User: The target is a glutathione S-transferase family protein from Pseudomonadota.

Target sequence: MQLVIGNKRYSSWSMRPWLLLHGFGLAFDEVNVSLNSEGVRERLLAYSGSAKVPVLLDNELHLWDSLAICEYINEIYLAHAAWPKDASTRAIARALTCEMHSGFTQIRNAMPLDCKLRTNIDVSDDLAVEIDRVDHIWAQYSAMNADGEIFLLGQFSILDCFYAPVALRFKSYGVKLSLLAQAYADSLIAHSSVQAWLQAADTETEVLTHLKAAT

Starting binder: QKYISPSYYPGINLDLVRKVLKRMSKEELEEELDEVIEVFDEVDSDDPAGDNIEEIIEMLIPLLQ

The two are predicted to dock like this:
Amino acid sequence: MQLVIGNKRYSSWSMRPWLLLHGFGLAFDEVNVSLNSEGVRERLLAYSGSAKVPVLLDNELHLWDSLAICEYINEIYLAHAAWPKDASTRAIARALTCEMHSGFTQIRNAMPLDCKLRTNIDVSDDLAVEIDRVDHIWAQYSAMNADGEIFLLGQFSILDCFYAPVALRFKSYGVKLSLLAQAYADSLIAHSSVQAWLQAADTETEVLTHLKAAT
Amino acid sequence: QKYISPSYYPGINLDLVRKVLKRMSKEELEEELDEVIEVFDEVDSDDPAGDNIEEIIEMLIPLLQ
């Protein structure tokens, strides 16, 4: 399998399936595409009609959309292990994943992913509503596993892969969280696959200034 | 500003709270106690969150002794 990804420092959507592949120990190669390079849209069109990252290349399959990629990997390579086994719990996991996949536009606009950035921003009322919703989700659904790790619904899954970029945004922009939400964010950032992403992102030299939050 | 939600206090997983508090440093526990006391002082007497907040305070006190 090959995963077409953008700059690890800046690409939250690329991070989602990458964490699933790495976190479940699946063999894959990266195709790294600079999001600031000239002609990038034309190169991305060669991989999929979406002209976006991530794209999974699996034999003749060119699959786009970070959630569609995660569901394919889970079905084909993980024997359904990346969602909860209980049907009702799995439905909740998908709903929470879809909420992150389609929403939180204030968080996305005010706190662009930048793995190296450490700053503080003023929190507007609209942004505060979204931060509060994420805090509620993390506090409500966190559970500790036998090894003392904290994941949503108790075990590392596609759901955590989708919220990991949000935890990094909150760390970069100095967001204060409630006790359990902070405990979840800390546990997620400490995960070996998230640390591997961060270490690789730290070696990147390209700066995408048009993606930074205005100061 | 603190972000305190009904889900954080009325429906909070107190077993998980206890486990998290037990892993915290003394300095972190002191900061948490100060914050929880401030929240408790601001909660109306009929707010159901008050019972869970009080229980969290009761967890914190022996961990700081």

Reply: All structures and binding effects here are inferred from computational predictions, not measured.

User: If p.Leu16Met + p.Lys19Phe were the only difference from the starting binder, would predicted binding remain the same?

Reply: No, it would decrease. Both first-helix positions keep touching the target's Met144 and now reach its Ile150. However, the binder's Arg23 loses its hydrogen bond to the target's Gly148 backbone, and its Glu35 loses a salt bridge to Lys176. The added hydrophobic contact apparently fails to compensate.

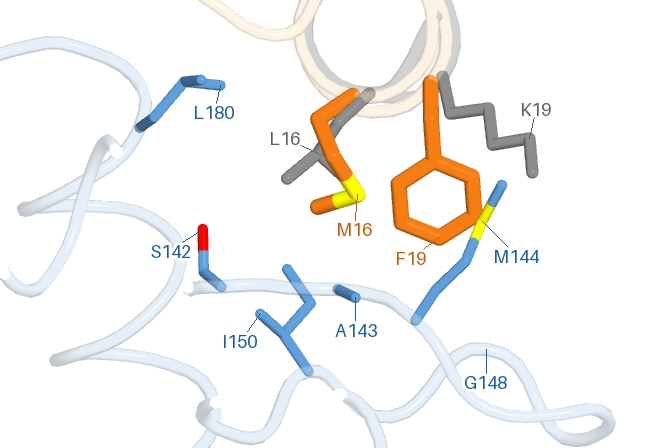
p.Leu16Met + p.Lys19Phe near target Met144, Ile150 and Leu180, with old side chains gray, new ones orange and target residues blue. Throughout, dashed lines are the polar contacts of just the one model drawn; the text follows the consensus of the predictions, so the two can differ.

User: Tell me if p.Tyr3Phe + p.Val17Ile compromises binding.

Reply: Yes, predicted binding is compromised. Loop residue 3, previously without steady contact, only grazes the target's Asp132. In the first helix, Val17 touches the target's Leu179 and Leu180, whereas isoleucine keeps only Leu180. It may fit less well, though either mutation could be responsible.

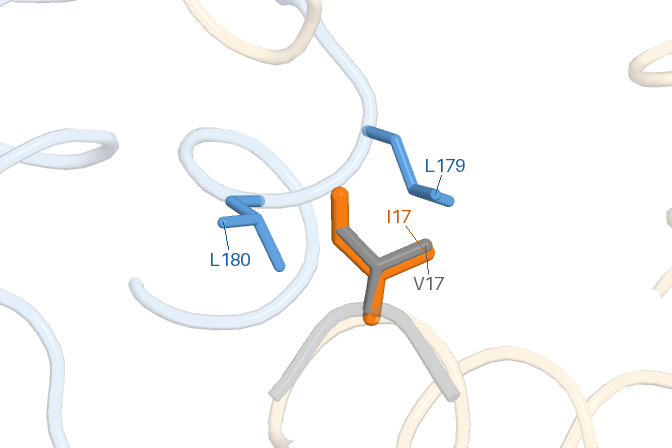
p.Val17Ile beside target Leu179 and Leu180.

User: Might the p.Lys19Ala + p.Met24Tyr design be expected to bind more poorly?

Reply: Yes, poorer binding is expected. Ala19 still meets the target's Met144, but Tyr24, just past the first helix, scarcely reaches Leu179, and the binder shifts. Flexible methionine may settle against that target leucine more easily than a rigid ring.

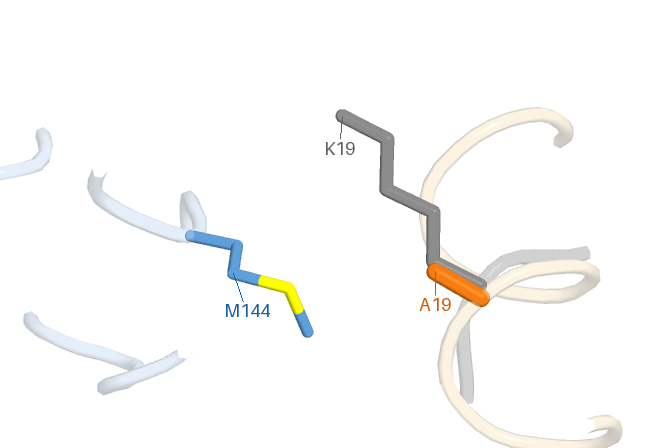
p.Lys19Ala beside target Met144.

User: Does p.Tyr8Ser tend to improve or spoil binding?

Reply: Here it is predicted to spoil it. This loop tyrosine rests on the target's Ser178 and hydrogen-bonds to the Leu179 backbone. Serine trades both for a hydrogen bond to the target's Asp135, seemingly a poor exchange in this sequence.

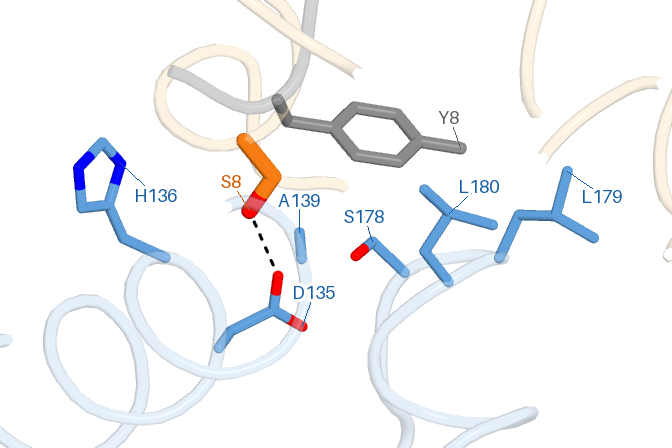
p.Tyr8Ser with target Asp135, Ser178 and Leu179.

User: Can you tell me whether p.Leu16Ile damages the interface?

Reply: Yes, predicted binding suffers badly. Leucine lies against the target's Ser142, Met144 and Leu180, while isoleucine touches only Ala143 and Leu180. Both are hydrophobic, so shape probably matters: isoleucine branches closer to the backbone.

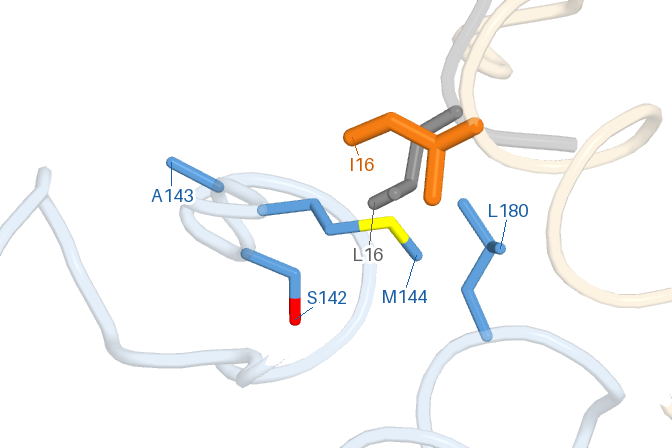
p.Leu16Ile among target Ser142, Ala143, Met144 and Leu180.

User: Say we engineer p.Val20Ala + p.Glu32Ser into the binder. Gain, loss, or no real change?

Reply: A large predicted loss, with no reliable placement of the binder. Val20 and Glu32, one on each helix, both contact the target's Leu179, and Val20 also meets Ala183. Shortening both plausibly uncovers this hydrophobic patch.

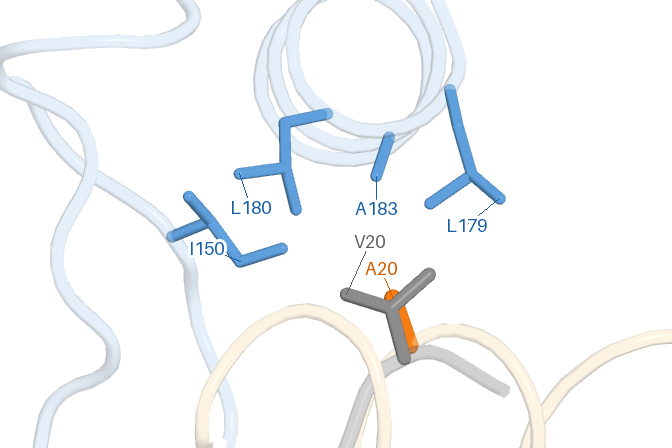
p.Val20Ala near target Leu179 and Ala183.

User: If p.Leu16Asp were the only difference from the incumbent, would predicted binding remain the same?

Reply: No, it would fall sharply. The binder moves, and aspartate merely brushes the target's Ser142, Ala143, Met144 and Leu180. A short, charged side chain seems ill suited to this largely nonpolar spot.

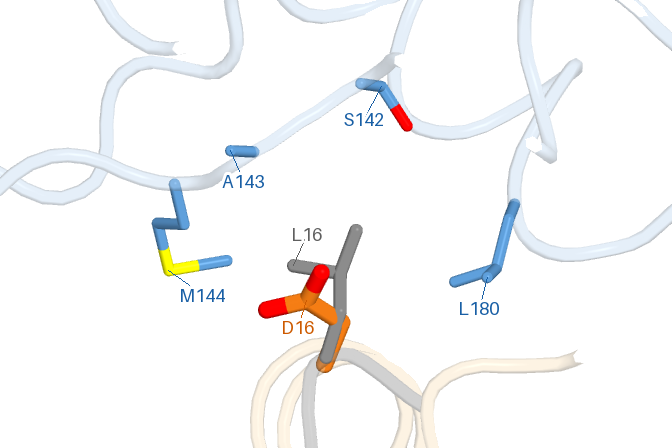
p.Leu16Asp with target Ser142, Ala143, Met144 and Leu180.

User: Tell me if p.Leu16Lys + p.Glu35Lys compromises binding.

Reply: Yes, modelled binding weakens. In a shifted pose, Lys16 keeps the target's Leu180 and hydrogen-bonds to the Gln140 and Ser142 backbones, but loses Met144. On the second helix, reversing residue 35's charge removes its salt bridge to the target's Lys176. Either could hurt, and the starting binder remains the incumbent.

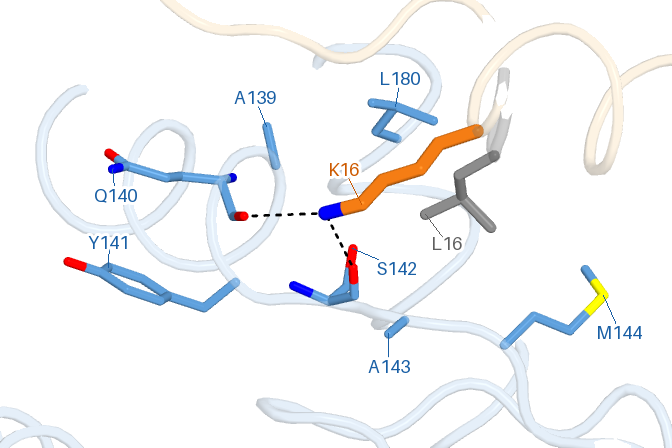
p.Leu16Lys near target Gln140, Ser142, Met144 and Leu180.

User: Might the p.Pro10Ala design be expected to bind more poorly?

Reply: No, it should bind better, and it becomes the incumbent. Neither side chain steadily touches the target, so the effect looks indirect: removing proline may let the loop settle differently. The binder's Lys2 gains a salt bridge to the target's Asp132, and its Tyr8 gains hydrogen bonds to Ser178 and the Leu180 backbone, although the binder's Glu35 loses its salt bridge.

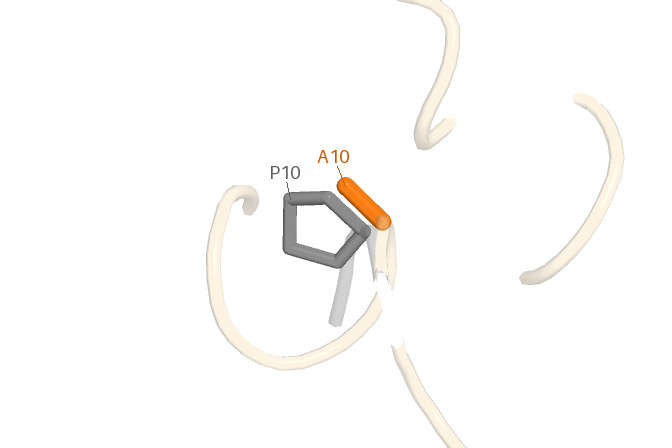
p.Pro10Ala, with no target residue close enough to draw.

User: Does p.Ile12Arg + p.Asn13Val tend to improve or spoil binding?

Reply: It is predicted to spoil it severely, leaving no trustworthy pose. In the incumbent's loop, Ile12 rests on the target's Leu180, while Asn13 only skims Ser142 and Leu180. Putting a charge at a hydrophobic contact is a plausible cause, but the two effects cannot be separated.

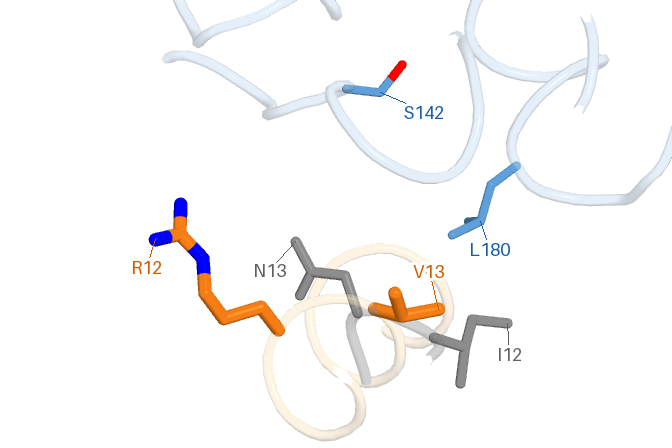
p.Ile12Arg + p.Asn13Val laid onto the incumbent's pose, near target Ser142 and Leu180.

User: Can you tell me whether p.Lys2Arg + p.Tyr8Ser damages the interface?

Reply: No, it likely benefits binding, and both mutations join the incumbent. Loop residue 2 keeps its salt bridge to the target's Asp132 and gives up the one to Asp135. As arginine, it also lies against Val123, Ala128 and Ile131 and hydrogen-bonds to the Lys176 backbone. The binder's Ser8 trades tyrosine's contacts for a hydrogen bond to Asp135, and its Ile4 gains contact with the target's Lys176 and Leu177. Since p.Tyr8Ser alone hurts the starting design's prediction, its effect may depend on the surrounding loop.

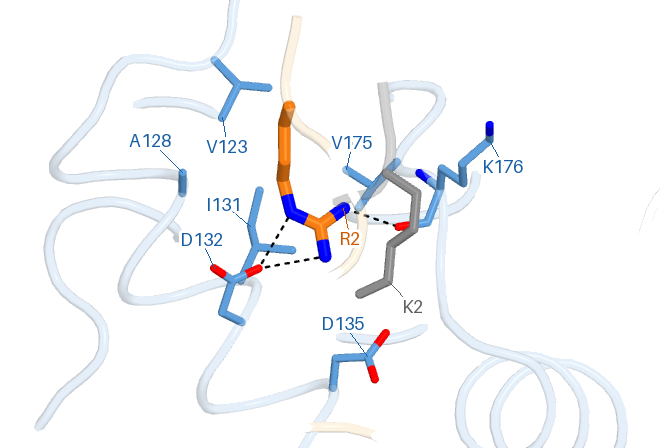
p.Lys2Arg near target Val123, Ala128, Ile131, Asp132 and Lys176, with the old binder laid onto the new pose.

User: Say we engineer in p.Ser5Asn + p.Asn13Asp. Gain, loss, or no real change?

Reply: No real predicted change, so the incumbent stays. In the loop, residue 5 still touches the target's Asp132, and residue 13 still hardly reaches Leu180. A new hydrogen bond from the binder's Ala10 backbone to the target's Gln140 brings no evident benefit.

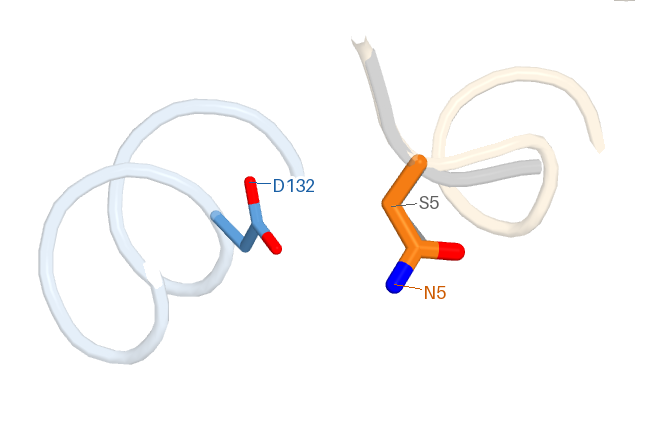
p.Ser5Asn beside target Asp132.

User: If p.Glu32Asn were the only difference from the incumbent, would predicted binding remain the same?

Reply: No, it would drop steeply. Asparagine loses glutamate's contact with the target's Leu179, the binder shifts, and its Arg2 leaves the target's Val123, Ala128 and Ile131. Glutamate's longer carbon stem may supply the packing, though its charge could matter too.

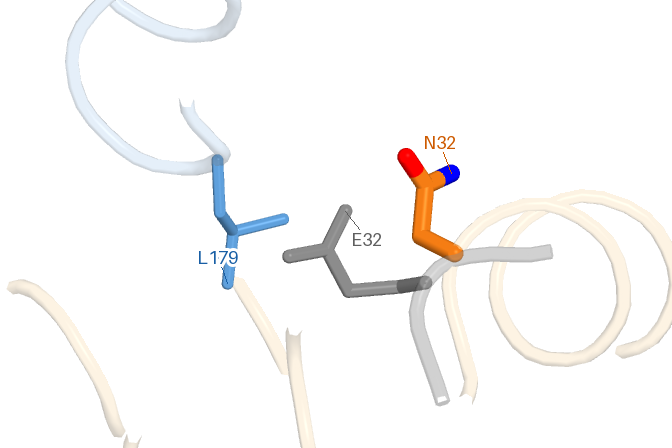
p.Glu32Asn beside target Leu179.

User: Tell me if p.Ser5Asn alone compromises binding.

Reply: No, predicted binding is intact, and the incumbent stands. Contact with the target's Asp132 persists, while gains and losses elsewhere apparently balance. Either small polar residue seems acceptable here.

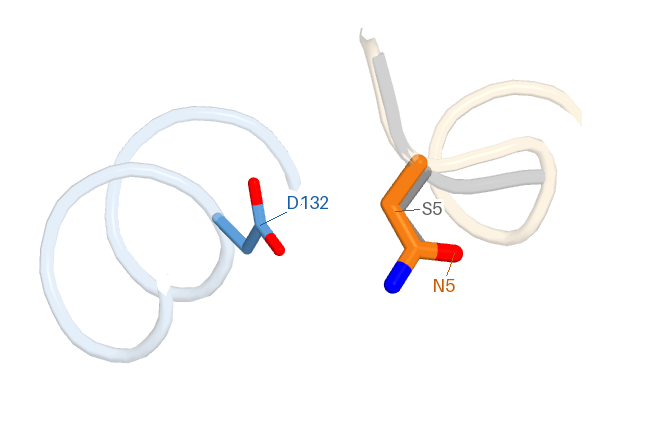
p.Ser5Asn next to target Asp132.

User: Might the p.Arg23Gln + p.Met24Trp design be expected to bind more poorly?

Reply: Yes, weaker binding is expected. Arg23, on the first helix, lies against the target's Met144 and hydrogen-bonds to the Gly148 backbone, but the shorter glutamine hardly reaches either. Trp24 keeps the target's Leu179 and adds Ala183, yet the binder's Glu28 now approaches the target's Asp186, which may repel it.

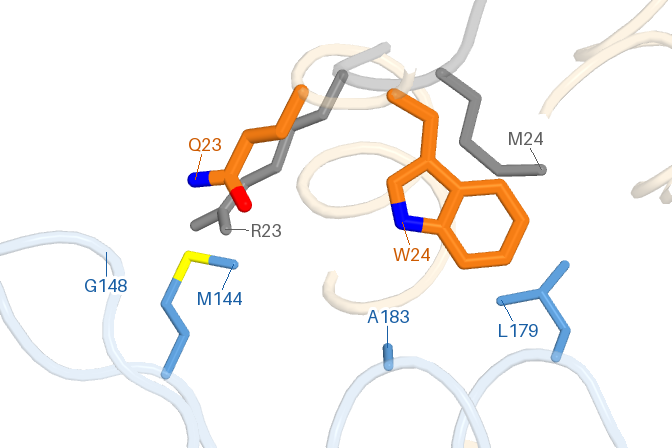
p.Arg23Gln + p.Met24Trp with target Met144, Gly148, Leu179 and Ala183.

User: Which design is best overall, and what does this target want?

Reply: The best carries p.Lys2Arg + p.Tyr8Ser + p.Pro10Ala. It has a confidently modelled interface and is predicted to bind far better than the start.

Final binder: QRYISPSSYAGINLDLVRKVLKRMSKEELEEELDEVIEVFDEVDSDDPAGDNIEEIIEMLIPLLQ

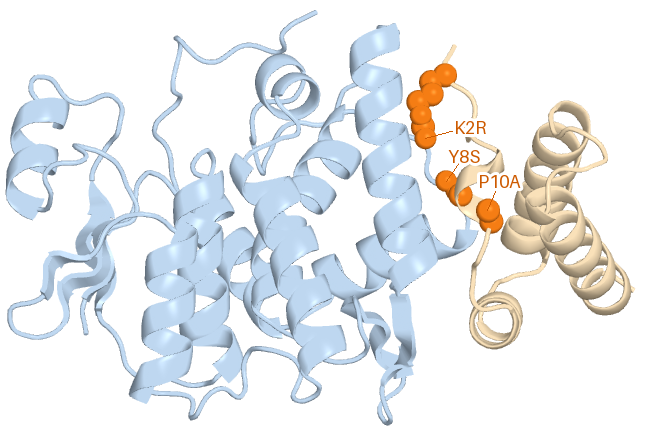
The whole final complex, with the target pale blue, the binder pale orange and the changed side chains as orange spheres.

The predictions favor hydrophobic cover for the target's Met144, Leu179, Leu180 and Ala183, supplied by the binder's Ile12, Leu16, Val17, Val20, Leu21 and Met24. The binder's Glu32 also belongs against Leu179, with its Arg23 reaching the target's Gly148 backbone and its Glu35 pairing with Lys176. In the binder's opening loop, the predictions favor alanine at 10, together with Arg2 and Ser8 facing the target's Asp132 and Asp135, while positions 5 and 13 tolerate the polar swaps tried.

They disfavor replacing the binder's Leu16, even with isoleucine, or shortening its Glu32. On evidence from paired mutations only, they also argue against a charge at 12, a smaller residue at 20, an aromatic ring at 24 and a positive charge at 35.